Minibinder swaps against a midge lipid-recognition protein

A phenylalanine on one of the target's strands lay at the heart of this site, touched by two helices of a 77-residue minibinder. The target was the MD-2-related lipid-recognition domain-containing protein of Polypedilum vanderplanki. Nothing was measured in a lab: the structures and outcomes were all computed.

Target sequence: MQFTKFLFLVSNFIILIQSRTKFTKLDYCTTSNETIEFLQCYLSDEGQFNVTFEFLKKVEKIYFLADIFSLIDNNFVEIFKLPKIEWCSIANNKRHIKGLIKLHLEPIKKEYPKIFKCPLTGIVNLSTTPNYEHLELFHSGTYRVIFKAHDDDDENVASISFVFEIIE

Starting binder: LFAFFFGDADGLSRDRQEEGMRTFAEYIFSLIEASGNDDFDEAKRELLDFLTRQVSSFSEDEIDEILDDALREVLAQ

Co-folded model of the target and the binder:
């Protein structure tokens, strides 16, 4: 019993030392028109995002954008802007998906098959934790991501802003 | 759900840094191709600006070449 508890504690300590990325804050989850409603959006004490949202209408096209900021001298400064991508083109596999994107998307499709069927409708449940073995291009520090969904008229539909840390 | 290949560039060999940059660039270019967007020039500019700041042991010209190679690889598939 005590030896098993000791091994459990040592294992947790080693995992914490090896864990380099943590979600630390959820700034907001917002919507701007009547396309999506957040039913649940929070960060758990264990660093797990829990997001449930509903498509209030059929969505045939939705565009994803992301801005990444780094905390430099107490100010968040933009360091990378993900190009705008249309999700349903990817989800419907209209263009033969190849390489690393296929490897990344296949596990997500198995876990969340509903978001890979467009038009998007109904209630979607997402849950994620950081689980990275290697993060090779980012220095240790604090980062903010603003993730946005836009409609075909380039109007904001939904936005999630969160903070993560990379620890050496 | 949303995963990037990121690392501590200060502690990596140049070979690992190059592989990280190539992998990240190929992922971004693959997203653009898969979505039907053809604005690879804008994506390359964003990647060049980002990687030049993140990976100081490579020159801008070296990173530019890595990005061109990554784009060619994605488009050749």
């Amino acid at each position: 019993m005590q030896f098993t508890k000791f091994l459990f504690l040592v294992s947790n300590f080693i995992i914490l030392i090896q864990s380099r990325t943590k979600f630390t804050k959820l700034d907001y989850c917002t919507t701007s028109n009547e396309t999506i409603e957040f039913l649940q959006c929070y960060l758990s004490d264990e660093g797990q995002f829990n997001v449930t949202f509903e498509f209030l209408k059929k969505v045939e096209k939705i565009y994803f954008l992301a801005d990444i900021f780094s905390l430099i001298d107490n100010n968040f400064v933009e360091i990378f802007k993900l190009p705008k991508i249309e999700w349903c083109s990817i989800a419907n596999n209209k263009r033969h998906i190849k390489g690393l994107i296929k490897l990344h998307l296949e596990p997500i499709k198995k876990e969340y098959p509903k978001i890979f069927k467009c038009p998007l409708t109904g209630i979607v449940n997402l849950s994620t934790t950081p689980n990275y073995e290697h993060l090779e291009l980012f220095h240790s520090g604090t980062y903010r991501v603003i993730f946005k969904a836009h409609d075909d008229d380039d109007e904001n539909v939904a936005s999630i802003s969160f903070v993560f840390e990379i620890i050496e | 759900l949303f995963a990037f290949f990121f690392g501590d560039a200060d502690g990596l060999s140049r070979d690992r840094q190059e592989e990280g940059m190539r992998t990240f660039a190929e992922y971004i270019f693959s997203l653009i191709e898969a979505s039907g967007n053809d604005d690879f020039d804008e994506a390359k500019r964003e990647l060049l600006d980002f990687l030049t700041r993140q990976v100081s042991s490579f020159s801008e010209d070296e990173i530019d070449e890595i990005l061109d190679d990554a784009l060619r690889e994605v488009l050749a598939q």

That phenylalanine was target F80. With target I79, L137 and F138, it formed an oily patch for the binder's first two helices. The first helix also reached target I101, H104 and the stretch around I85, while the binder's opening loop ran beside target E136. Below, swaps and numbered positions always belong to the binder.

The first candidate combined F to T at position 4, M to H at position 21 and S to W at position 35. The binder's predicted hold was far weaker, with no reliable placement. The original residues had met target I68, L137 and the I85 region, respectively. Lost hydrophobic contact or crowding by tryptophan could each have contributed.

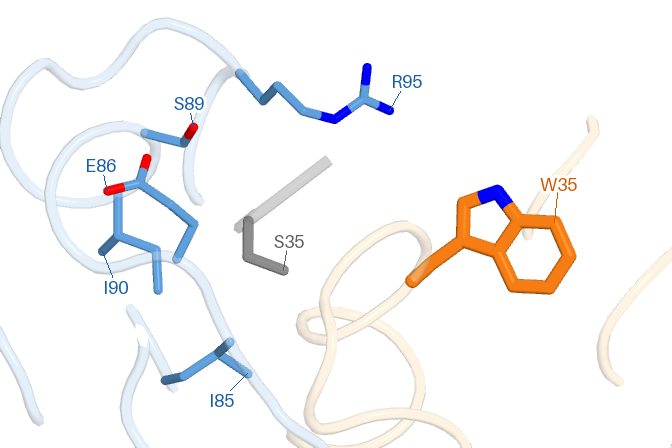
S to W at position 35, overlaid on the earlier pose near target I85, E86, S89 and I90, with the old side chain gray, the new one orange and target residues blue. These views use one predicted model apiece and draw its polar contacts as dashes; the description keeps to bonds found in a majority of the models.

Next came F to D at position 6 and L to H at position 47, which the model said weakened the interface. Position 6 gave up target F138 and only grazed H139, although binder F5 took over the F138 contact. Histidine still reached target F80, but its polar ring probably suited that surface less than leucine.

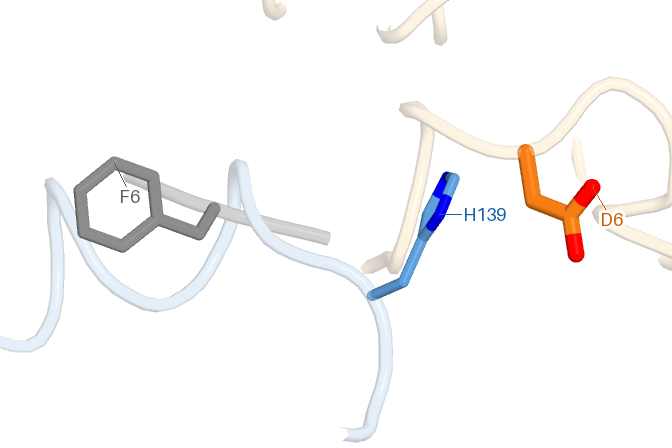
F to D at position 6 near target H139, with the old binder overlaid on the new pose.

Y to W at position 27, L to Q at position 31 and E to R at position 33 seemed, in prediction, to hurt binding badly. No dependable pose emerged. Binder Y27 and L31 had both covered target I101, and Y27 had hydrogen-bonded to H104, so the swaps may have disrupted one shared patch.

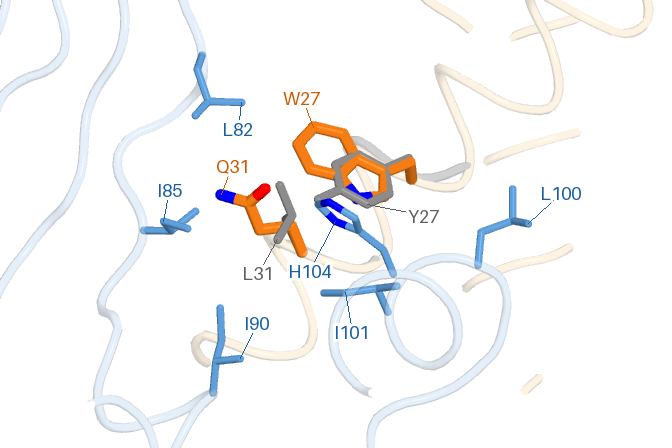
Y to W at position 27 and L to Q at position 31, overlaid on the earlier pose near target I90, I101 and H104.

Once L to I at positions 47 and 67 was introduced, the predicted interaction strengthened, and this became the current lead. Position 47 still rested against target F80, and position 67 stayed out of steady contact. The binder shifted, bringing its Y27 to target L100 and its E46 to target K81, while losing contacts at P83 and K84. The differently branched side chains may have resettled the helices.

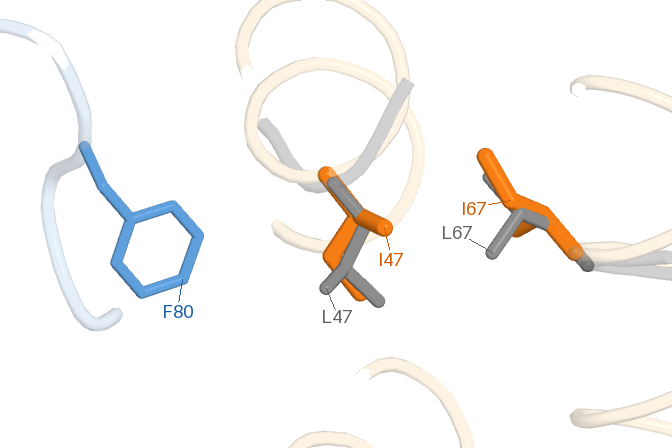
L to I at positions 47 and 67, with target F80.

With D to E at position 8, Q to I at position 54 and Q to E at position 77, the modelled hold was weaker. The pose moved, position 54 lost its backbone hydrogen bond with target H139, and the one between position 77 and target K98 faded to a glancing touch. Position 8 made no lasting contact.

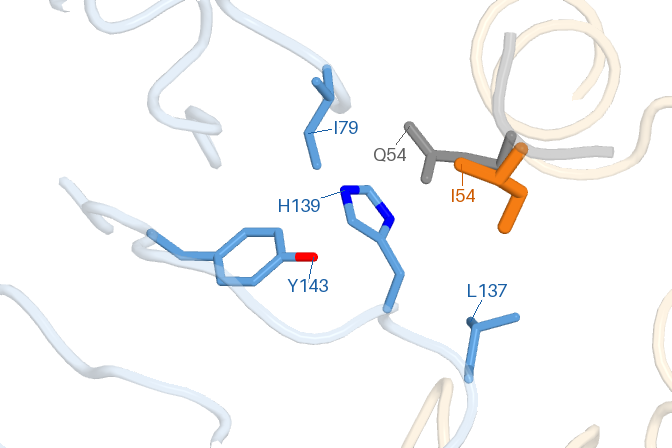
Q to I at position 54, with target I79, L137 and H139.

The model said that F to M at position 6, I to L at position 32 and F to Y at position 50 weakened the interface. Position 6 remained free and position 32 kept target P83. In a shifted pose, tyrosine held target I79 and F80 but lost F138, and binder F24 left target L137. The added hydroxyl may have been unwelcome in so oily a patch.

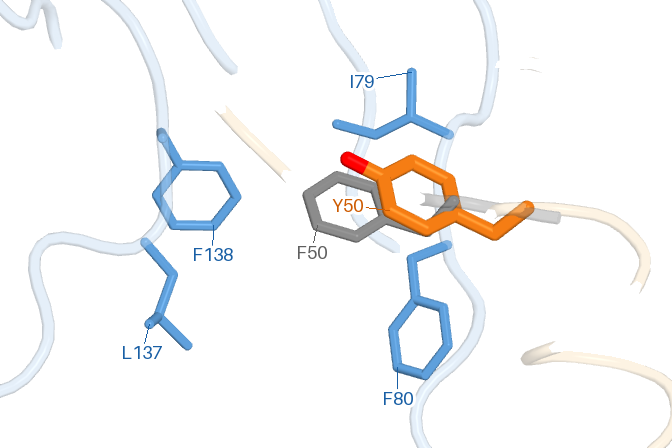
F to Y at position 50, with target I79, F80, L137 and F138.

F to V at position 2 and F to G at position 24 appeared to hurt predicted binding. Valine merely brushed target H134 as the binder moved. Glycine erased the contacts that the ring at position 24 had made with target F80 and L137. That was the likelier cause, especially as glycine also tends to destabilize helices.

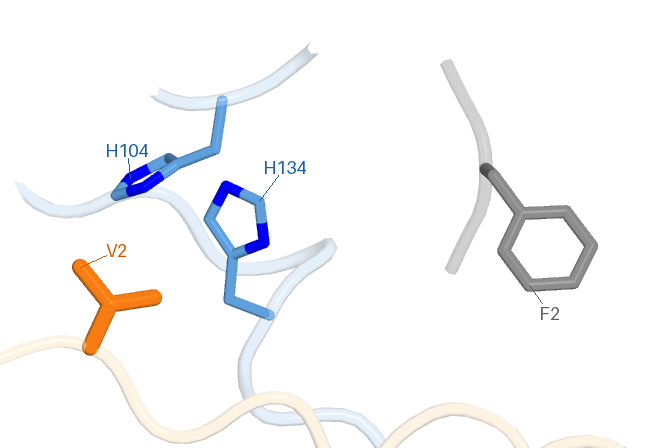
F to V at position 2 near target H104 and H134, with the old binder overlaid on the new pose.

After D to S at position 8, A to I at position 9 and G to V at position 20, the computed interaction strengthened, giving a new current lead. Valine reached target E136 and L137, where glycine had offered nothing, and binder F50 and L51 also gained L137. Position 9 formed a backbone hydrogen bond with target E136. Serine removed a negative charge near target E136 and E168. Any of the three could have helped.

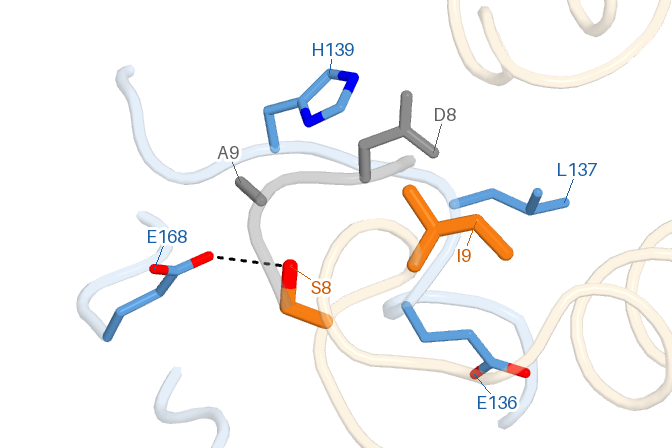
A to I at position 9 and D to S at position 8 near target E136, L137 and E168, with the old binder overlaid on the new pose.

In the candidate with F to W at position 24, S to R at position 35 and F to W at position 50, the predicted hold was far weaker. Position 24 lost target F80, though position 50 kept its partners. Arginine traded serine's contacts with target I85, E86, S89 and I90 for a hydrogen bond to the K84 backbone. Three larger side chains may have pushed the binder out of its seat.

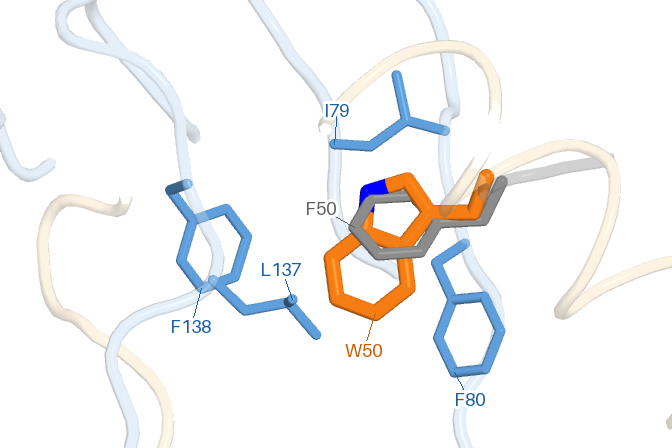
F to W at position 50, with target I79, F80, L137 and F138.

According to the model, S to E at position 30 and E to Q at position 46 weakened the interface. Glutamate added hydrogen bonds to the backbone of target L100 and I101, and glutamine added one to that of K81. However, the pose shifted and binder I9 and V20 both lost target E136, so the local gains came with losses elsewhere.

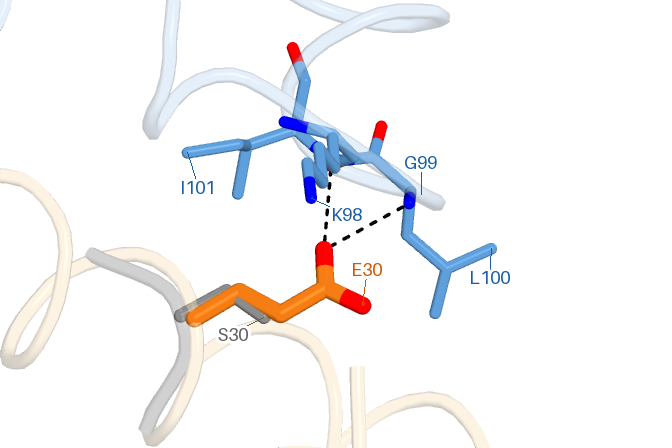
S to E at position 30, with target G99, L100 and I101.

E to D at position 26, Y to E at position 27 and E to K at position 46 looked very harmful to predicted binding, leaving no trustworthy pose. Position 26 had hardly touched the target. The likelier problems were an acid replacing the ring against target I101 and H104, and a positive charge arriving beside target K81.

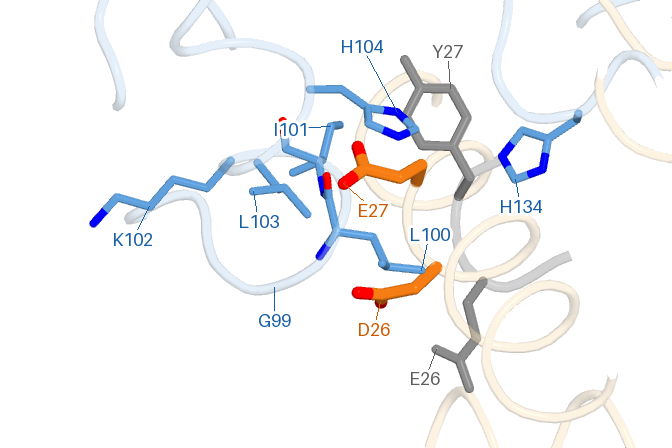
Y to E at position 27 and E to D at position 26, overlaid on the earlier pose near target L100, I101 and H104.

Once L to T at position 1 and E to P at position 46 were introduced, the modelled interaction weakened. Position 1 had no steady partner either way. Proline kept target F80 but lost K81, and binder R53 lost its hydrogen bond to target I79. Proline cannot donate a backbone hydrogen bond and may have distorted the second helix.

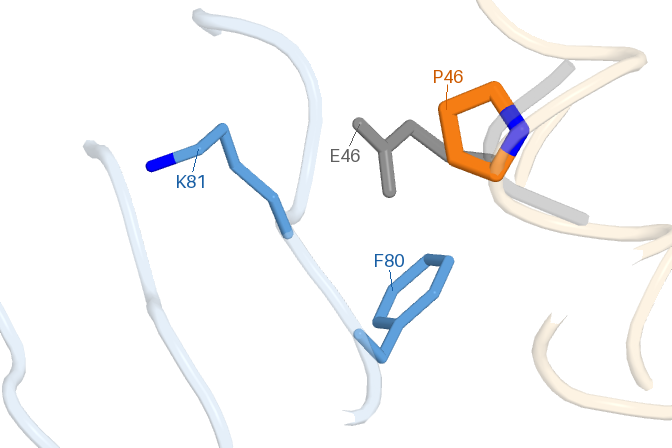
E to P at position 46, with target F80 and K81.

With F to P at position 4, E to D at position 33 and R to F at position 53, the expected hold was weaker. Proline picked up target H104 and L135, and aspartate skimmed R95. Phenylalanine touched target I72 and I79 but lacked arginine's hydrogen bond to the I79 backbone. The pose shifted, and binder I9 and V20 again left target E136.

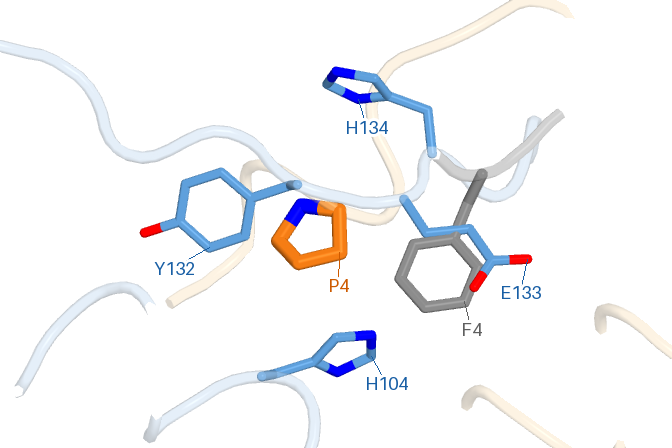
F to P at position 4 near target H104, Y132 and H134, with the old binder overlaid on the new pose.

The model had F to N at position 6, E to S at position 33 and Q to H at position 54 weakening the interface. The first two positions were marginal before and after. Histidine kept glutamine's hydrogen bonds with target L137 and H139 and lay against both. Binder V20 lost target E136 in the shifted pose, but the contacts did not clearly explain the decline.

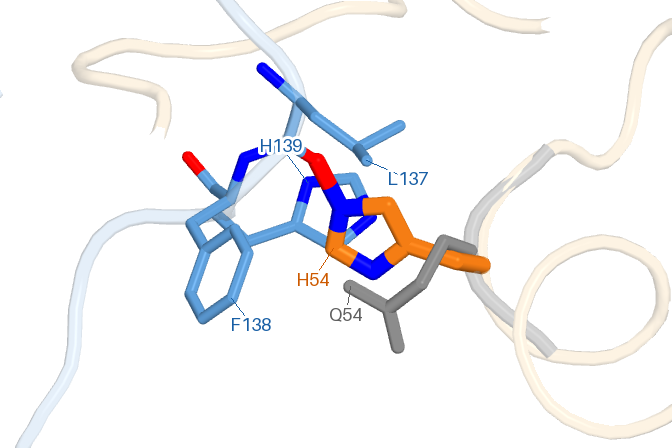
Q to H at position 54, with target L137, F138 and H139.

F to P at position 4, F to Y at position 5 and F to M at position 6 seemed to help predicted binding, and this became the current lead. Positions 4 and 5 stayed free, and position 6 still just grazed target E136. Binder Y27 regained its hydrogen bond to target H104, but other contacts lapsed and the gain had no clear explanation. The swaps at positions 4 and 6 had each appeared in a weaker candidate, a reminder that a group's outcome need not describe each member.

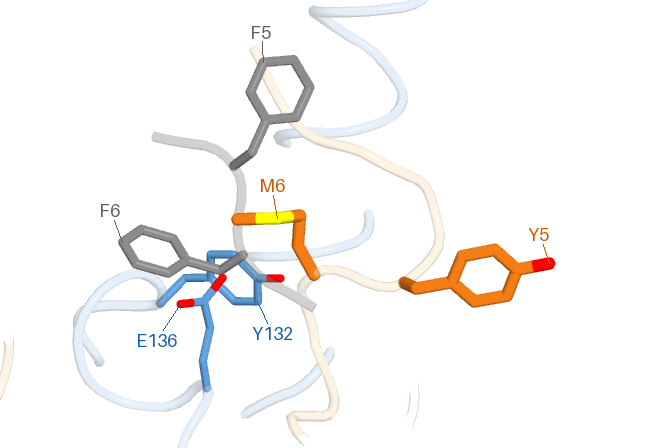
F to Y at position 5 and F to M at position 6 near target Y132 and E136, with the old binder overlaid on the new pose.

After A to L at position 3, S to E at position 30 and E to Q at position 46, the computed interaction weakened. Leucine reached target Y132, glutamate again bonded to the backbone of L100 and I101, and glutamine kept the existing contacts. These contacts did not account for the loss. Burying glutamate's charge might have been costly, but that swap was never tried without the one at position 46.

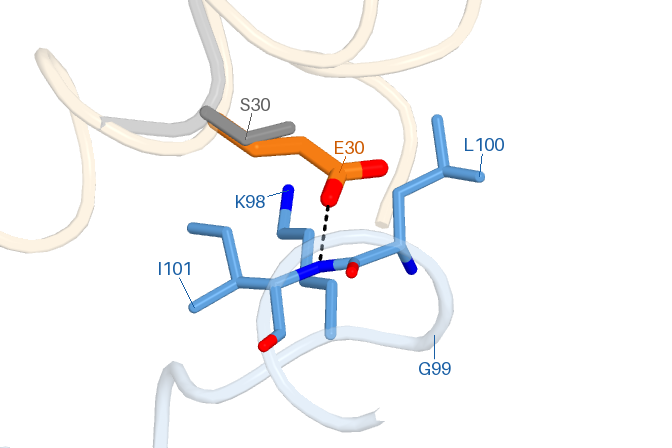
S to E at position 30, with target K98, L100 and I101.

With F to L at position 2 and A to L at position 3, the predicted hold was about unchanged, and the current lead stayed. Position 2 exchanged target E133 for a faint touch on F13, while position 3 remained free. The loop's tip apparently mattered little.

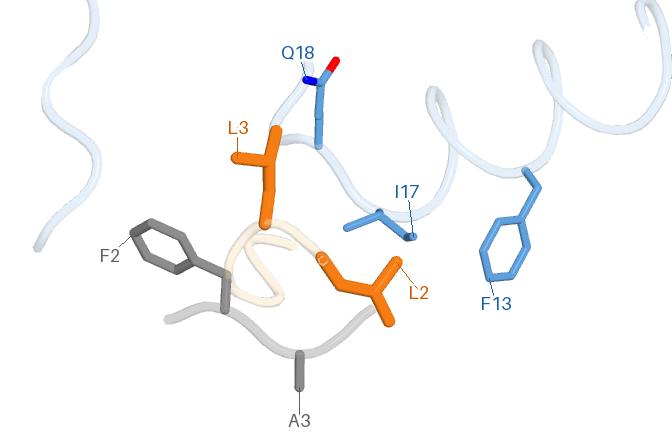
F to L at position 2 and A to L at position 3 near target F13, I17 and Q18, with the old binder overlaid on the new pose.

The model said that S to W at position 35 and L to Y at position 51 greatly weakened the interface. Tryptophan stayed among serine's neighbors but lost the backbone hydrogen bond with target S89, and tyrosine scarcely reached target L137, which leucine had covered. The binder shifted, breaking the bond between its Y27 and target H104. Both replacements may have been too bulky.

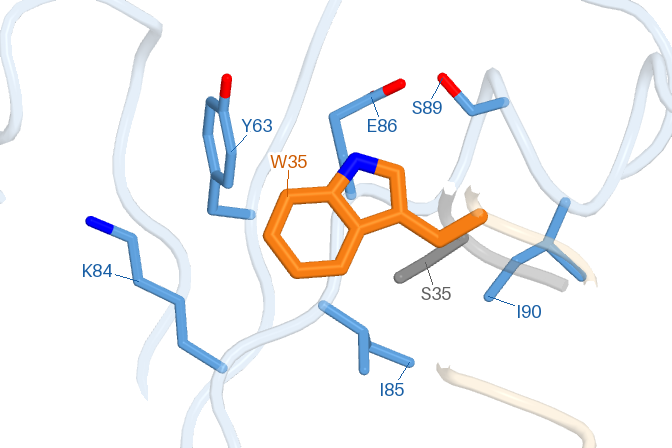
S to W at position 35, with target I85, E86, S89 and I90.

The best design overall carried eight swaps: P, Y and M at positions 4 to 6, S and I at positions 8 and 9, V at position 20, and I at positions 47 and 67. Its interface was confidently predicted and ranked far above the starting one.

Final binder: LFAPYMGSIDGLSRDRQEEVMRTFAEYIFSLIEASGNDDFDEAKREILDFLTRQVSSFSEDEIDEIIDDALREVLAQ

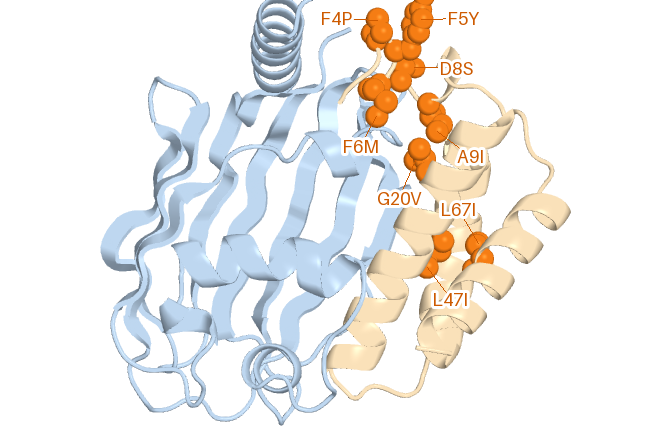
The whole final complex, with the target pale blue, the binder pale orange and side chains that differ from the start as orange spheres.

The predictions favored hydrophobic side chains of fitting size over target I79, F80, L137 and F138: phenylalanine at binder positions 24 and 50, isoleucine at 28, leucine at 51 and valine at 20, with isoleucine at 47 nearby. Around target I101 and H104, they favored tyrosine at position 27, serine at 30 and leucine at 31. Position 35 did best as a small serine beside target I85 and I90. At the rim, they favored glutamate at position 46 near target K81, arginine at 53 beside I79, glutamine at 54 bonding with L137 and H139, and a backbone hydrogen bond from position 9 to target E136.

Since swaps always came in groups, the warnings are inferences too. The predictions disfavored bulk at position 35, enlarged or missing rings at 24, 27 and 50, polar groups in the oily patches, and lysine or proline at 46. Extra contacts were no guarantee of stronger predicted binding, particularly when the binder shifted away from target E136.